Engineer: How does an antibody grip a site where acidic and hydroxyl side chains sit beside exposed hydrophobic ones? The target is an HTH cro/C1-type domain-containing protein: MSQQHRKWNELVKERIEKRGWSQTDLAIVVGVSPSTITQLFKDGKGSDDLKLRINKKLRINEPWEKFED

The starting Fv, numbered sequentially along each chain, is: VH: QVQLVQSGAEVKKPGASVKVSCKGSGYTFANRAIHWVRQAPGQRLEWIGEIKPKDGSTRYNQKFKGRVTLTVDISASTAYMELSSLRSEDTAVYYCARATSLIPLIEIWGQGTLVTVSS VL: DVVMTQSPLSLPVTPGEPASISCRSSQSLPKRYGVPLLNWYLQKPGQSPQLLIYGASIRMSGVPDRFSGSGSGTDFTLKISRVEAEDVGVYYCMQSSQYPFTFGQGTKVEIK

The two are predicted to dock like this:
Amino acid sequence: MSQQHRKWNELVKERIEKRGWSQTDLAIVVGVSPSTITQLFKDGKGSDDLKLRINKKLRINEPWEKFED
Amino acid sequence: QVQLVQSGAEVKKPGASVKVSCKGSGYTFANRAIHWVRQAPGQRLEWIGEIKPKDGSTRYNQKFKGRVTLTVDISASTAYMELSSLRSEDTAVYYCARATSLIPLIEIWGQGTLVTVSS
Amino acid sequence: DVVMTQSPLSLPVTPGEPASISCRSSQSLPKRYGVPLLNWYLQKPGQSPQLLIYGASIRMSGVPDRFSGSGSGTDFTLKISRVEAEDVGVYYCMQSSQYPFTFGQGTKVEIK
Repeated sequence: MSQQHRKWNELVKERIEKRGWSQTDLAIVVGVSPSTITQLFKDGKGSDDLKLRINKKLRINEPWEKFED
Repeated sequence: QVQLVQSGAEVKKPGASVKVSCKGSGYTFANRAIHWVRQAPGQRLEWIGEIKPKDGSTRYNQKFKGRVTLTVDISASTAYMELSSLRSEDTAVYYCARATSLIPLIEIWGQGTLVTVSS
Repeated sequence: DVVMTQSPLSLPVTPGEPASISCRSSQSLPKRYGVPLLNWYLQKPGQSPQLLIYGASIRMSGVPDRFSGSGSGTDFTLKISRVEAEDVGVYYCMQSSQYPFTFGQGTKVEIK
């Protein structure tokens, strides 16, 4: 899993924590199973569409290029 | 990792009160509702109530209203359940549990606290 | 109160065989975020309950796919396609659509 994806994961986890959401809450909001969210965070597996839906729900406006070192 | 750790077993006489604590760790305690559920020996699980730590709002099962008080200490990341006027029928394992936010889904449970009421 | 009724209450199973547990609510359970507010818990011997399935059919992460849930309205079912020794315990359905939240009587699954 890329460093870019790990940094994005950290931002996502931070944003759901501030909202008082578990990963289960995130799965509900974006319409996927809890295991899909687990695989996304653990293995970086997930469609670009899923990542865009997560960004939209969490108001993550940074382009992918901003997660590069 | 998210954990809920409860206070130890208690033995009480009828008419007394008990206060069970539930310490949360690994998450922002103020952001998630804490539920209390009990299980008398050989009986089904029974929902007692919930407390939202952020504003202290509570909801009680009417079966227990007037005898149960739910409180929190946010600075200690600890929820409390106090049950008064104990009867032998209150002998049970008492659980605290944390819920999700968007639906009221009880997902993470404490280890349970046995409260025994006997003369 | 919404009354939750499970059947059977005792379910001895030969390992490797399927198991099916019924849960019926006294009132229709409305949906929130497209899911009915019906959950399934397993309480293994000596342990706290653990959440297996929410929304009638959605498995929690780490729950084996031999567990499946279905149903809507008032009628819900939990199935275990092939029971393993680690599946023994008491299974509870639970509704969280209206206060107070209520559990079924439990179904004790055990190896015969």

Analyst: It must replace the water around polar groups while covering nonpolar surface. Here the heavy chain hydrogen-bonds to target E17, G20 and D25, while the light chain lies over target I28 and P34. All structures and binding effects described are computed predictions, not laboratory measurements.

Engineer: With that design as the template, would heavy-chain N31->A and E107->Q give me a better binder?

Analyst: No, a far worse one is predicted. N31 bonded to target E17's backbone, and E107 grazed target S22 and T24. The variant cannot be placed reliably, so neither substitution can be singled out.

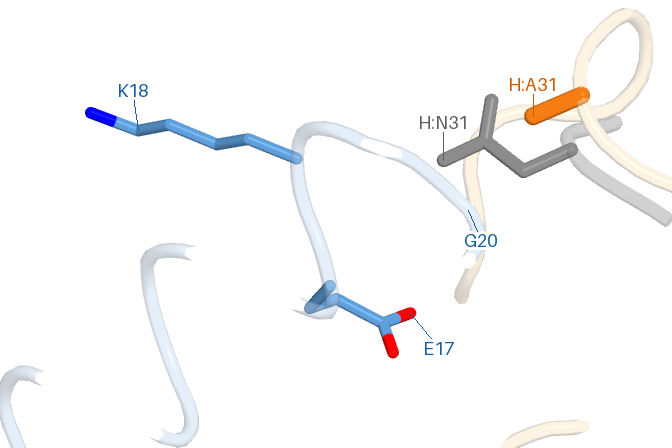
Heavy-chain N31->A near target E17, K18 and G20, with the old side chain gray, the new orange and target residues blue. Only one of the repeated predictions is pictured each time, with dashes for its possible hydrogen bonds; the text follows the consensus of the predictions, so the two can differ.

Engineer: Does light-chain I58->V favour or disfavour binding?

Analyst: Neither, as modelled, so the template stays. Both side chains rest against target P34, suggesting that isoleucine's extra carbon adds little.

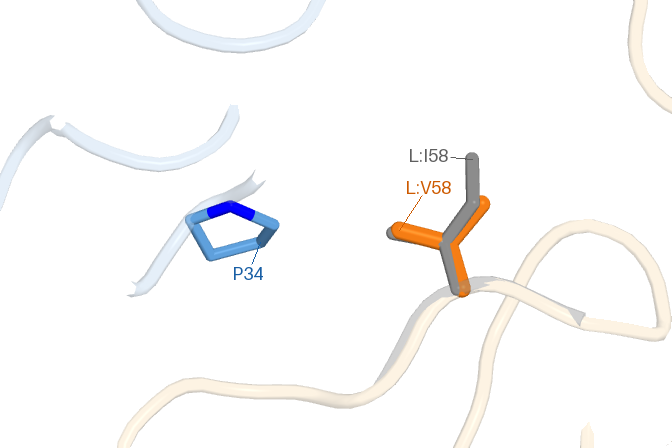
Light-chain I58->V beside target P34.

Engineer: What happens to affinity with heavy-chain Y27->R and N31->S plus light-chain Y33->F?

Analyst: Predicted affinity falls sharply. Y27 brushed target E17, N31 bonded to its backbone, and Y33 covered target I28. No dependable complex emerges to show which change matters.

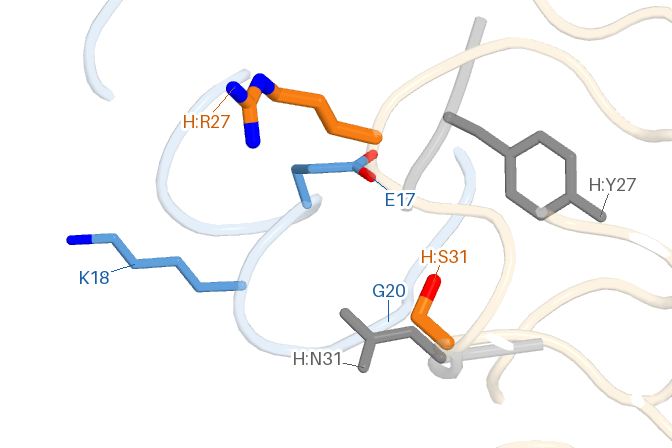
Heavy-chain N31->S and Y27->R, overlaid on the template's pose, near target E17, K18 and G20.

Engineer: Would ordering heavy-chain S57->E with light-chain R32->L get me a better binder?

Analyst: No, an equivalent one is expected, and the template stays. Neither position contacts the target steadily, before or after, although heavy-chain E107 gains a hydrogen bond to target T24.

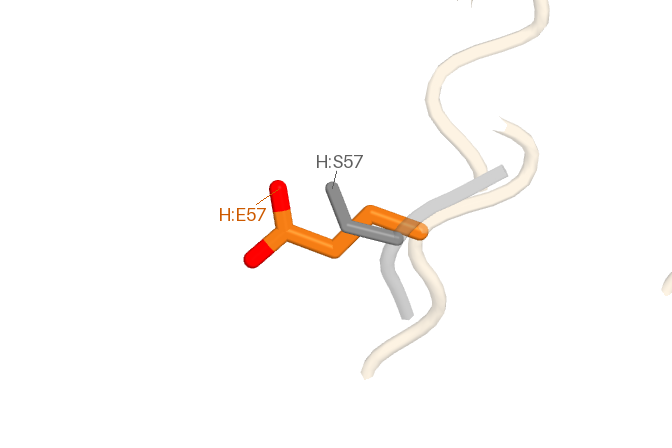
Heavy-chain S57->E, with no target residue close enough to draw.

Engineer: Comment on whether heavy-chain R32->H favours binding.

Analyst: It does in the prediction, and this becomes the template. In CDR-H1, arginine lay against target G20 and S22. Histidine meets target G20 and W21 and hydrogen-bonds to E17, while heavy-chain E107 gains a bond to target T24. The compact polar ring probably fits this target loop better than a long, flexible chain.

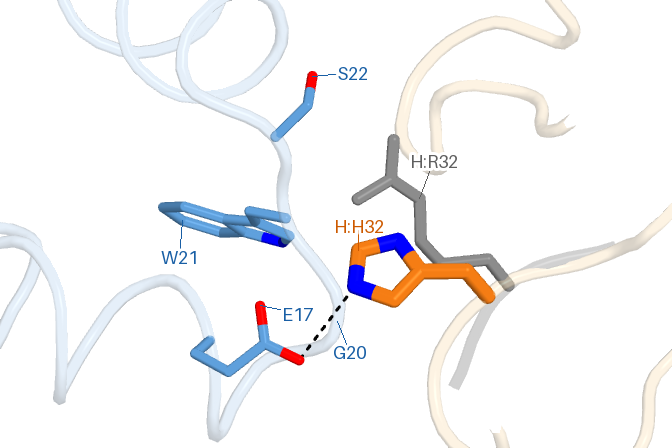
Heavy-chain R32->H among target E17, G20, W21 and S22.

Engineer: How does affinity respond to heavy-chain T28->N, N31->L and S101->Y?

Analyst: It is predicted to fall. Positions 28 and 31 lose their hydrogen bonds to target E17. Y101 keeps the backbone bond to target D25 and leans on target G20 and W21, while heavy-chain H32 loses its W21 contact. Looser anchoring at E17 may contribute, since leucine's side chain cannot hydrogen-bond.

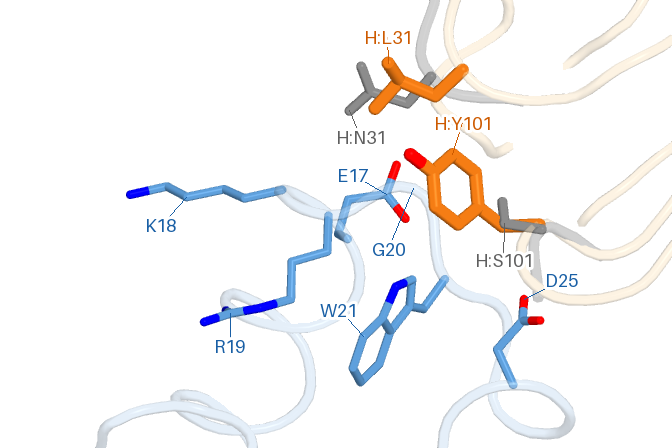
Heavy-chain S101->Y and N31->L near target E17, G20, W21 and D25.

Engineer: Would light-chain Y33->H, Y54->R and S61->G improve the binder?

Analyst: No, it is predicted to be much worse, with no trustworthy placement. Both tyrosines covered target I28, Y54 also met target T24 and P34, and S61 bonded to target T38. More polar replacements for the tyrosines may suit that surface poorly.

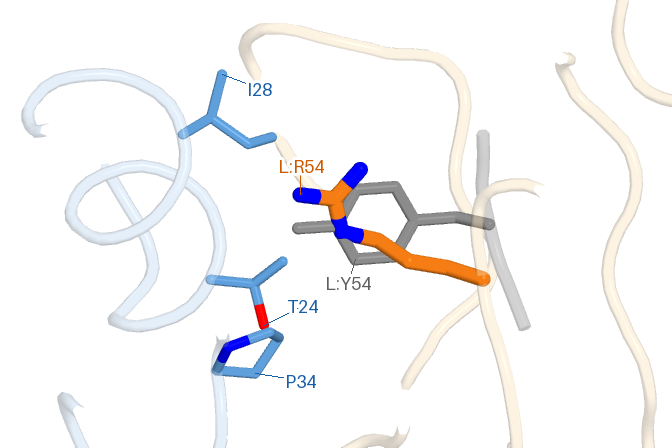
Light-chain Y54->R near target T24, I28 and P34.

Engineer: Do heavy-chain H32->F and T100->K with light-chain I58->L favour binding?

Analyst: They strongly disfavour it in the model, leaving the complex uncertain. Phenylalanine cannot reproduce histidine's bond to target E17, lysine may crowd threonine's place against target T24 and D25, and leucine changes the branching beside target P34.

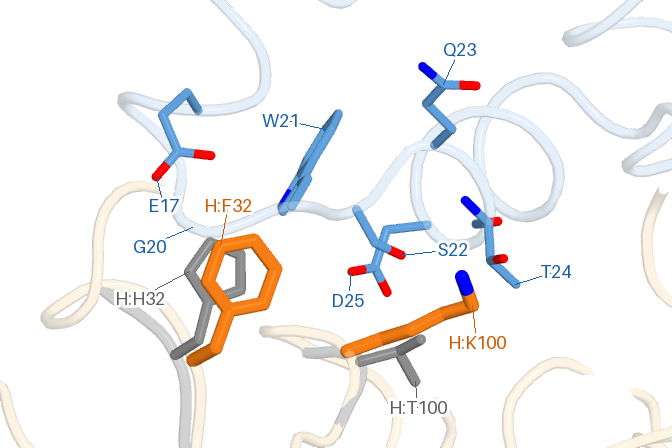
Heavy-chain H32->F and T100->K, overlaid on the template's pose, near target E17, W21, T24 and D25.

Engineer: What do heavy-chain A30->T, S101->A and P104->R do to affinity?

Analyst: Computed affinity holds steady, so the template is unchanged. Positions 30 and 104 make no lasting contact. A101 loses serine's bond to target G20 but keeps the backbone bond to target D25, suggesting the hydroxyl is dispensable. Heavy-chain H32 and L102 also lose contact with target W21 and V29, respectively.

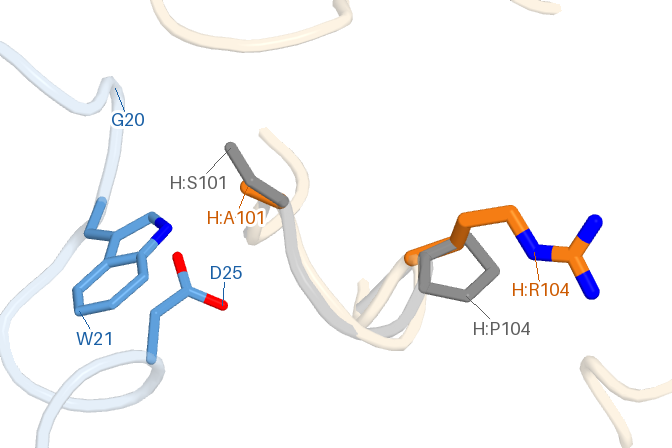
Heavy-chain S101->A and P104->R with target G20, W21 and D25.

Engineer: Would I get a better binder from heavy-chain Y27->Q and E107->Q plus light-chain Y33->W?

Analyst: No, a far worse one is expected. In the template, Y27 skims target E17, E107 bonds to target S22 and T24, and Y33 covers target I28. Glutamine may accept those bonds less well, and tryptophan may be too bulky, but the variant's geometry is too uncertain to tell.

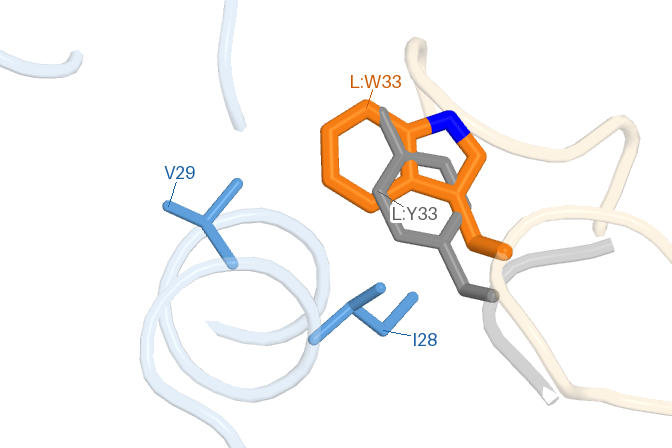
Light-chain Y33->W beside target I28 and V29.

Engineer: Is binding favoured by heavy-chain Y27->H with light-chain I58->L?

Analyst: It is heavily disfavoured in the prediction, with no convincing arrangement. Y27's marginal contact with target E17 and I58's contact with target P34 do not explain so large a drop. Perhaps Y27 supports the shape of CDR-H1.

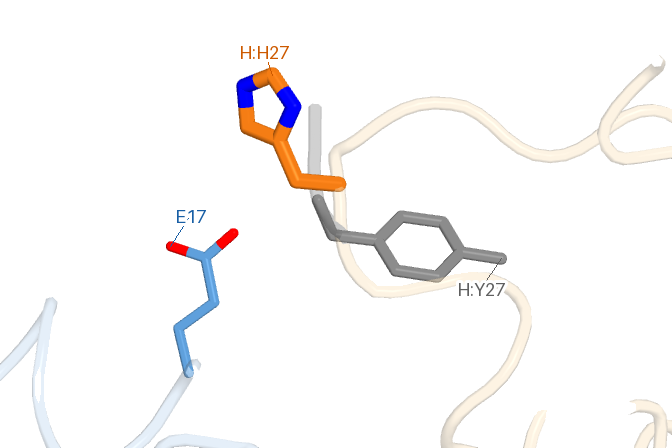
Heavy-chain Y27->H near target E17.

Engineer: What happens to affinity with light-chain V35->L and I58->V?

Analyst: Predicted affinity rises, and both enter the template. V35 had no steady contact, whereas the longer leucine reaches target I28. V58 still meets target P34. Since I58->V alone was neutral earlier, extra hydrophobic burial by L35 is the likelier cause.

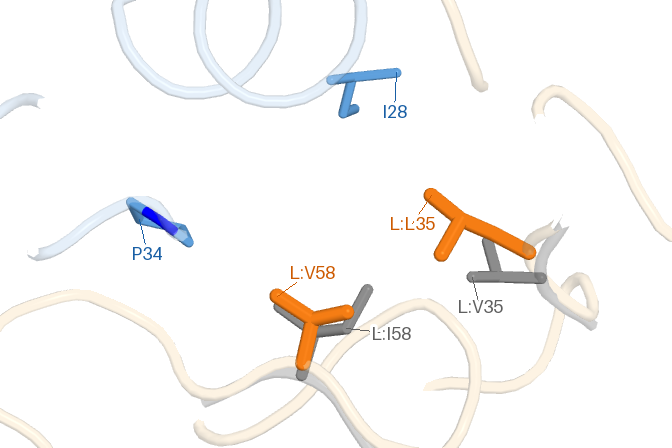
Light-chain I58->V and V35->L with target I28 and P34.

Engineer: Would ordering light-chain Y33->K, R59->L and S61->H improve on that?

Analyst: No, the modelled binder is worse. K33 still contacts target I28, and position 59 still grazes target P34. H61 touches target S35 and T38 but loses serine's T38 hydrogen bond and P34 contact. Heavy-chain H32 also loses its bond to target E17, so the cost may span both chains.

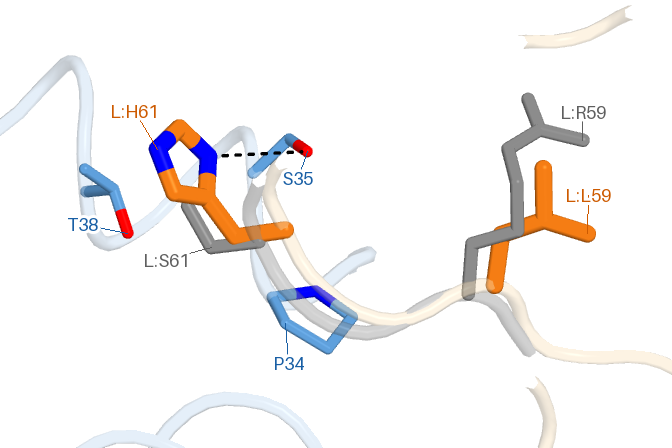
Light-chain S61->H and R59->L near target P34, S35 and T38.

Engineer: Do heavy-chain S101->E and L102->R with light-chain Y33->F favour or disfavour binding?

Analyst: They are predicted to disfavour it greatly, and no credible complex forms. L102 nestled against target W21, D25 and V29. Arginine there might bury a charge, while E101 could repel target D25. The effect of F33, at the position covering target I28, cannot be separated.

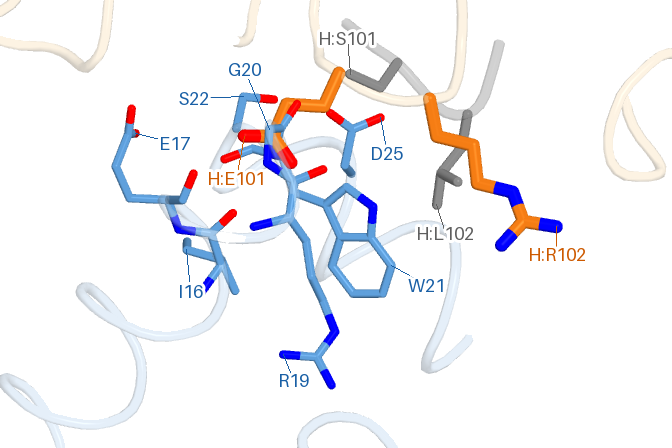
Heavy-chain L102->R and S101->E, overlaid on the template's pose, near target G20, W21 and D25.

Engineer: Where does affinity go with heavy-chain Y27->R, T100->K and L105->E?

Analyst: Steeply down, by prediction. K100 trades threonine's packing against target T24 and D25 for a salt bridge to D25, while R27 and E105 make no steady contact. The binder shifts, and heavy-chain T28 lets go of target E17. A new ion pair apparently cannot offset the disruption.

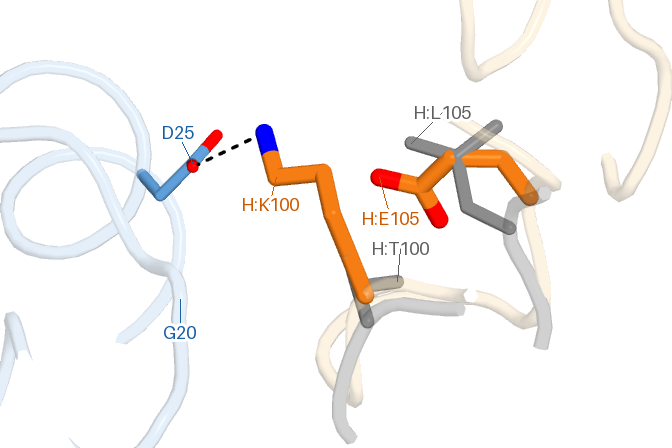
Heavy-chain T100->K and L105->E with target G20 and D25, the old binder overlaid on the new pose.

Engineer: Would light-chain S61->K alone give a better binder?

Analyst: No, a worse one is predicted. Serine sat against target P34 and S35 and bonded to target T38. Lysine only skims them, suggesting that a short hydroxyl side chain suits this helix.

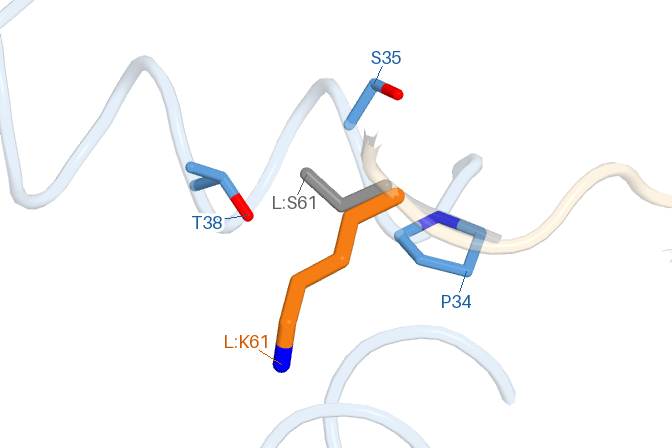
Light-chain S61->K near target P34, S35 and T38.

Engineer: Comment on whether heavy-chain I106->L with light-chain K31->E and V58->T favours binding.

Analyst: It does, as computed, and this variant becomes the template. Positions 106 and 31 lack steady target contacts before and after, and T58, similar in shape to valine, still meets target P34. The contacts do not explain the gain.

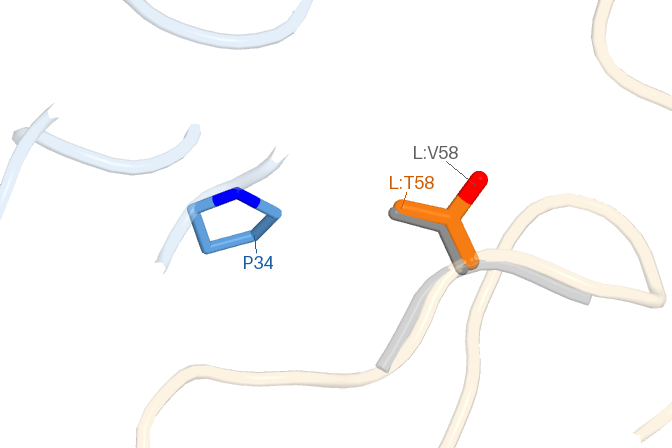
Light-chain V58->T beside target P34.

Engineer: What happens to affinity with heavy-chain T28->A?

Analyst: It is predicted to hold steady, so the template keeps T28. Alanine loses the side-chain bond to target E17 but retains the backbone bond and packing, which seem sufficient.

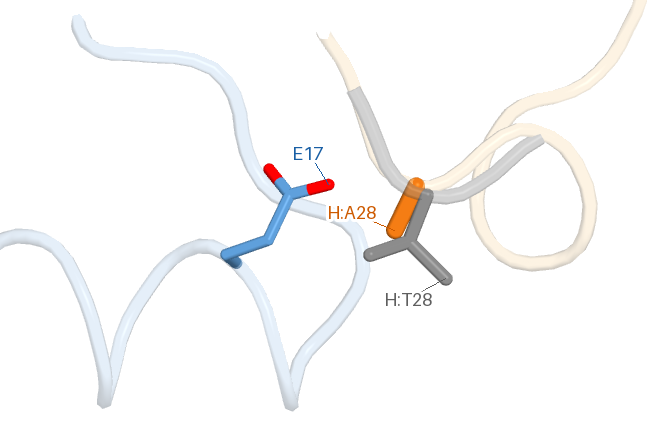
Heavy-chain T28->A beside target E17.

Engineer: Which design ranks best overall?

Analyst: The one carrying heavy-chain R32->H and I106->L with light-chain K31->E, V35->L and I58->T. It is predicted to bind far better than the start, with moderate confidence in its interface: VH: QVQLVQSGAEVKKPGASVKVSCKGSGYTFANHAIHWVRQAPGQRLEWIGEIKPKDGSTRYNQKFKGRVTLTVDISASTAYMELSSLRSEDTAVYYCARATSLIPLLEIWGQGTLVTVSS VL: DVVMTQSPLSLPVTPGEPASISCRSSQSLPERYGLPLLNWYLQKPGQSPQLLIYGASTRMSGVPDRFSGSGSGTDFTLKISRVEAEDVGVYYCMQSSQYPFTFGQGTKVEIK

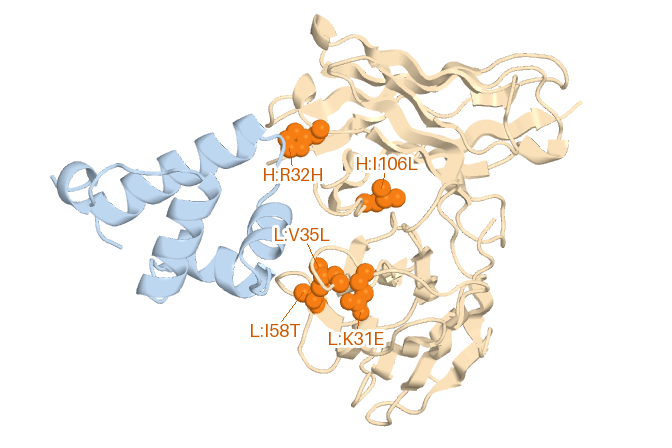
The final complex, with the target pale blue, the binder pale orange and side chains that differ from the start as orange spheres.

Engineer: What does this target want from a binder?

Analyst: The predictions favour compact polar groups along its polar stretch: heavy-chain N31, H32 and the T28 backbone at target E17, heavy-chain T100 against target T24 and D25, and the backbone of heavy-chain 101 and 102 bonding to D25. Heavy-chain E107 supplies an acceptor for target S22 and T24.

They also favour hydrophobic cover around target I28, from heavy-chain L102 and I103 and light-chain Y33, L35 and Y54. Near target P34 and T38, they prefer a beta-branched residue at light-chain 58 and serine at light-chain 61.

They argue against lysine at light-chain 61. Less certainly, because these substitutions come in groups, they argue against replacing heavy-chain Y27, N31 or E107 or light-chain Y33, and against long charged side chains at heavy-chain 100 to 102.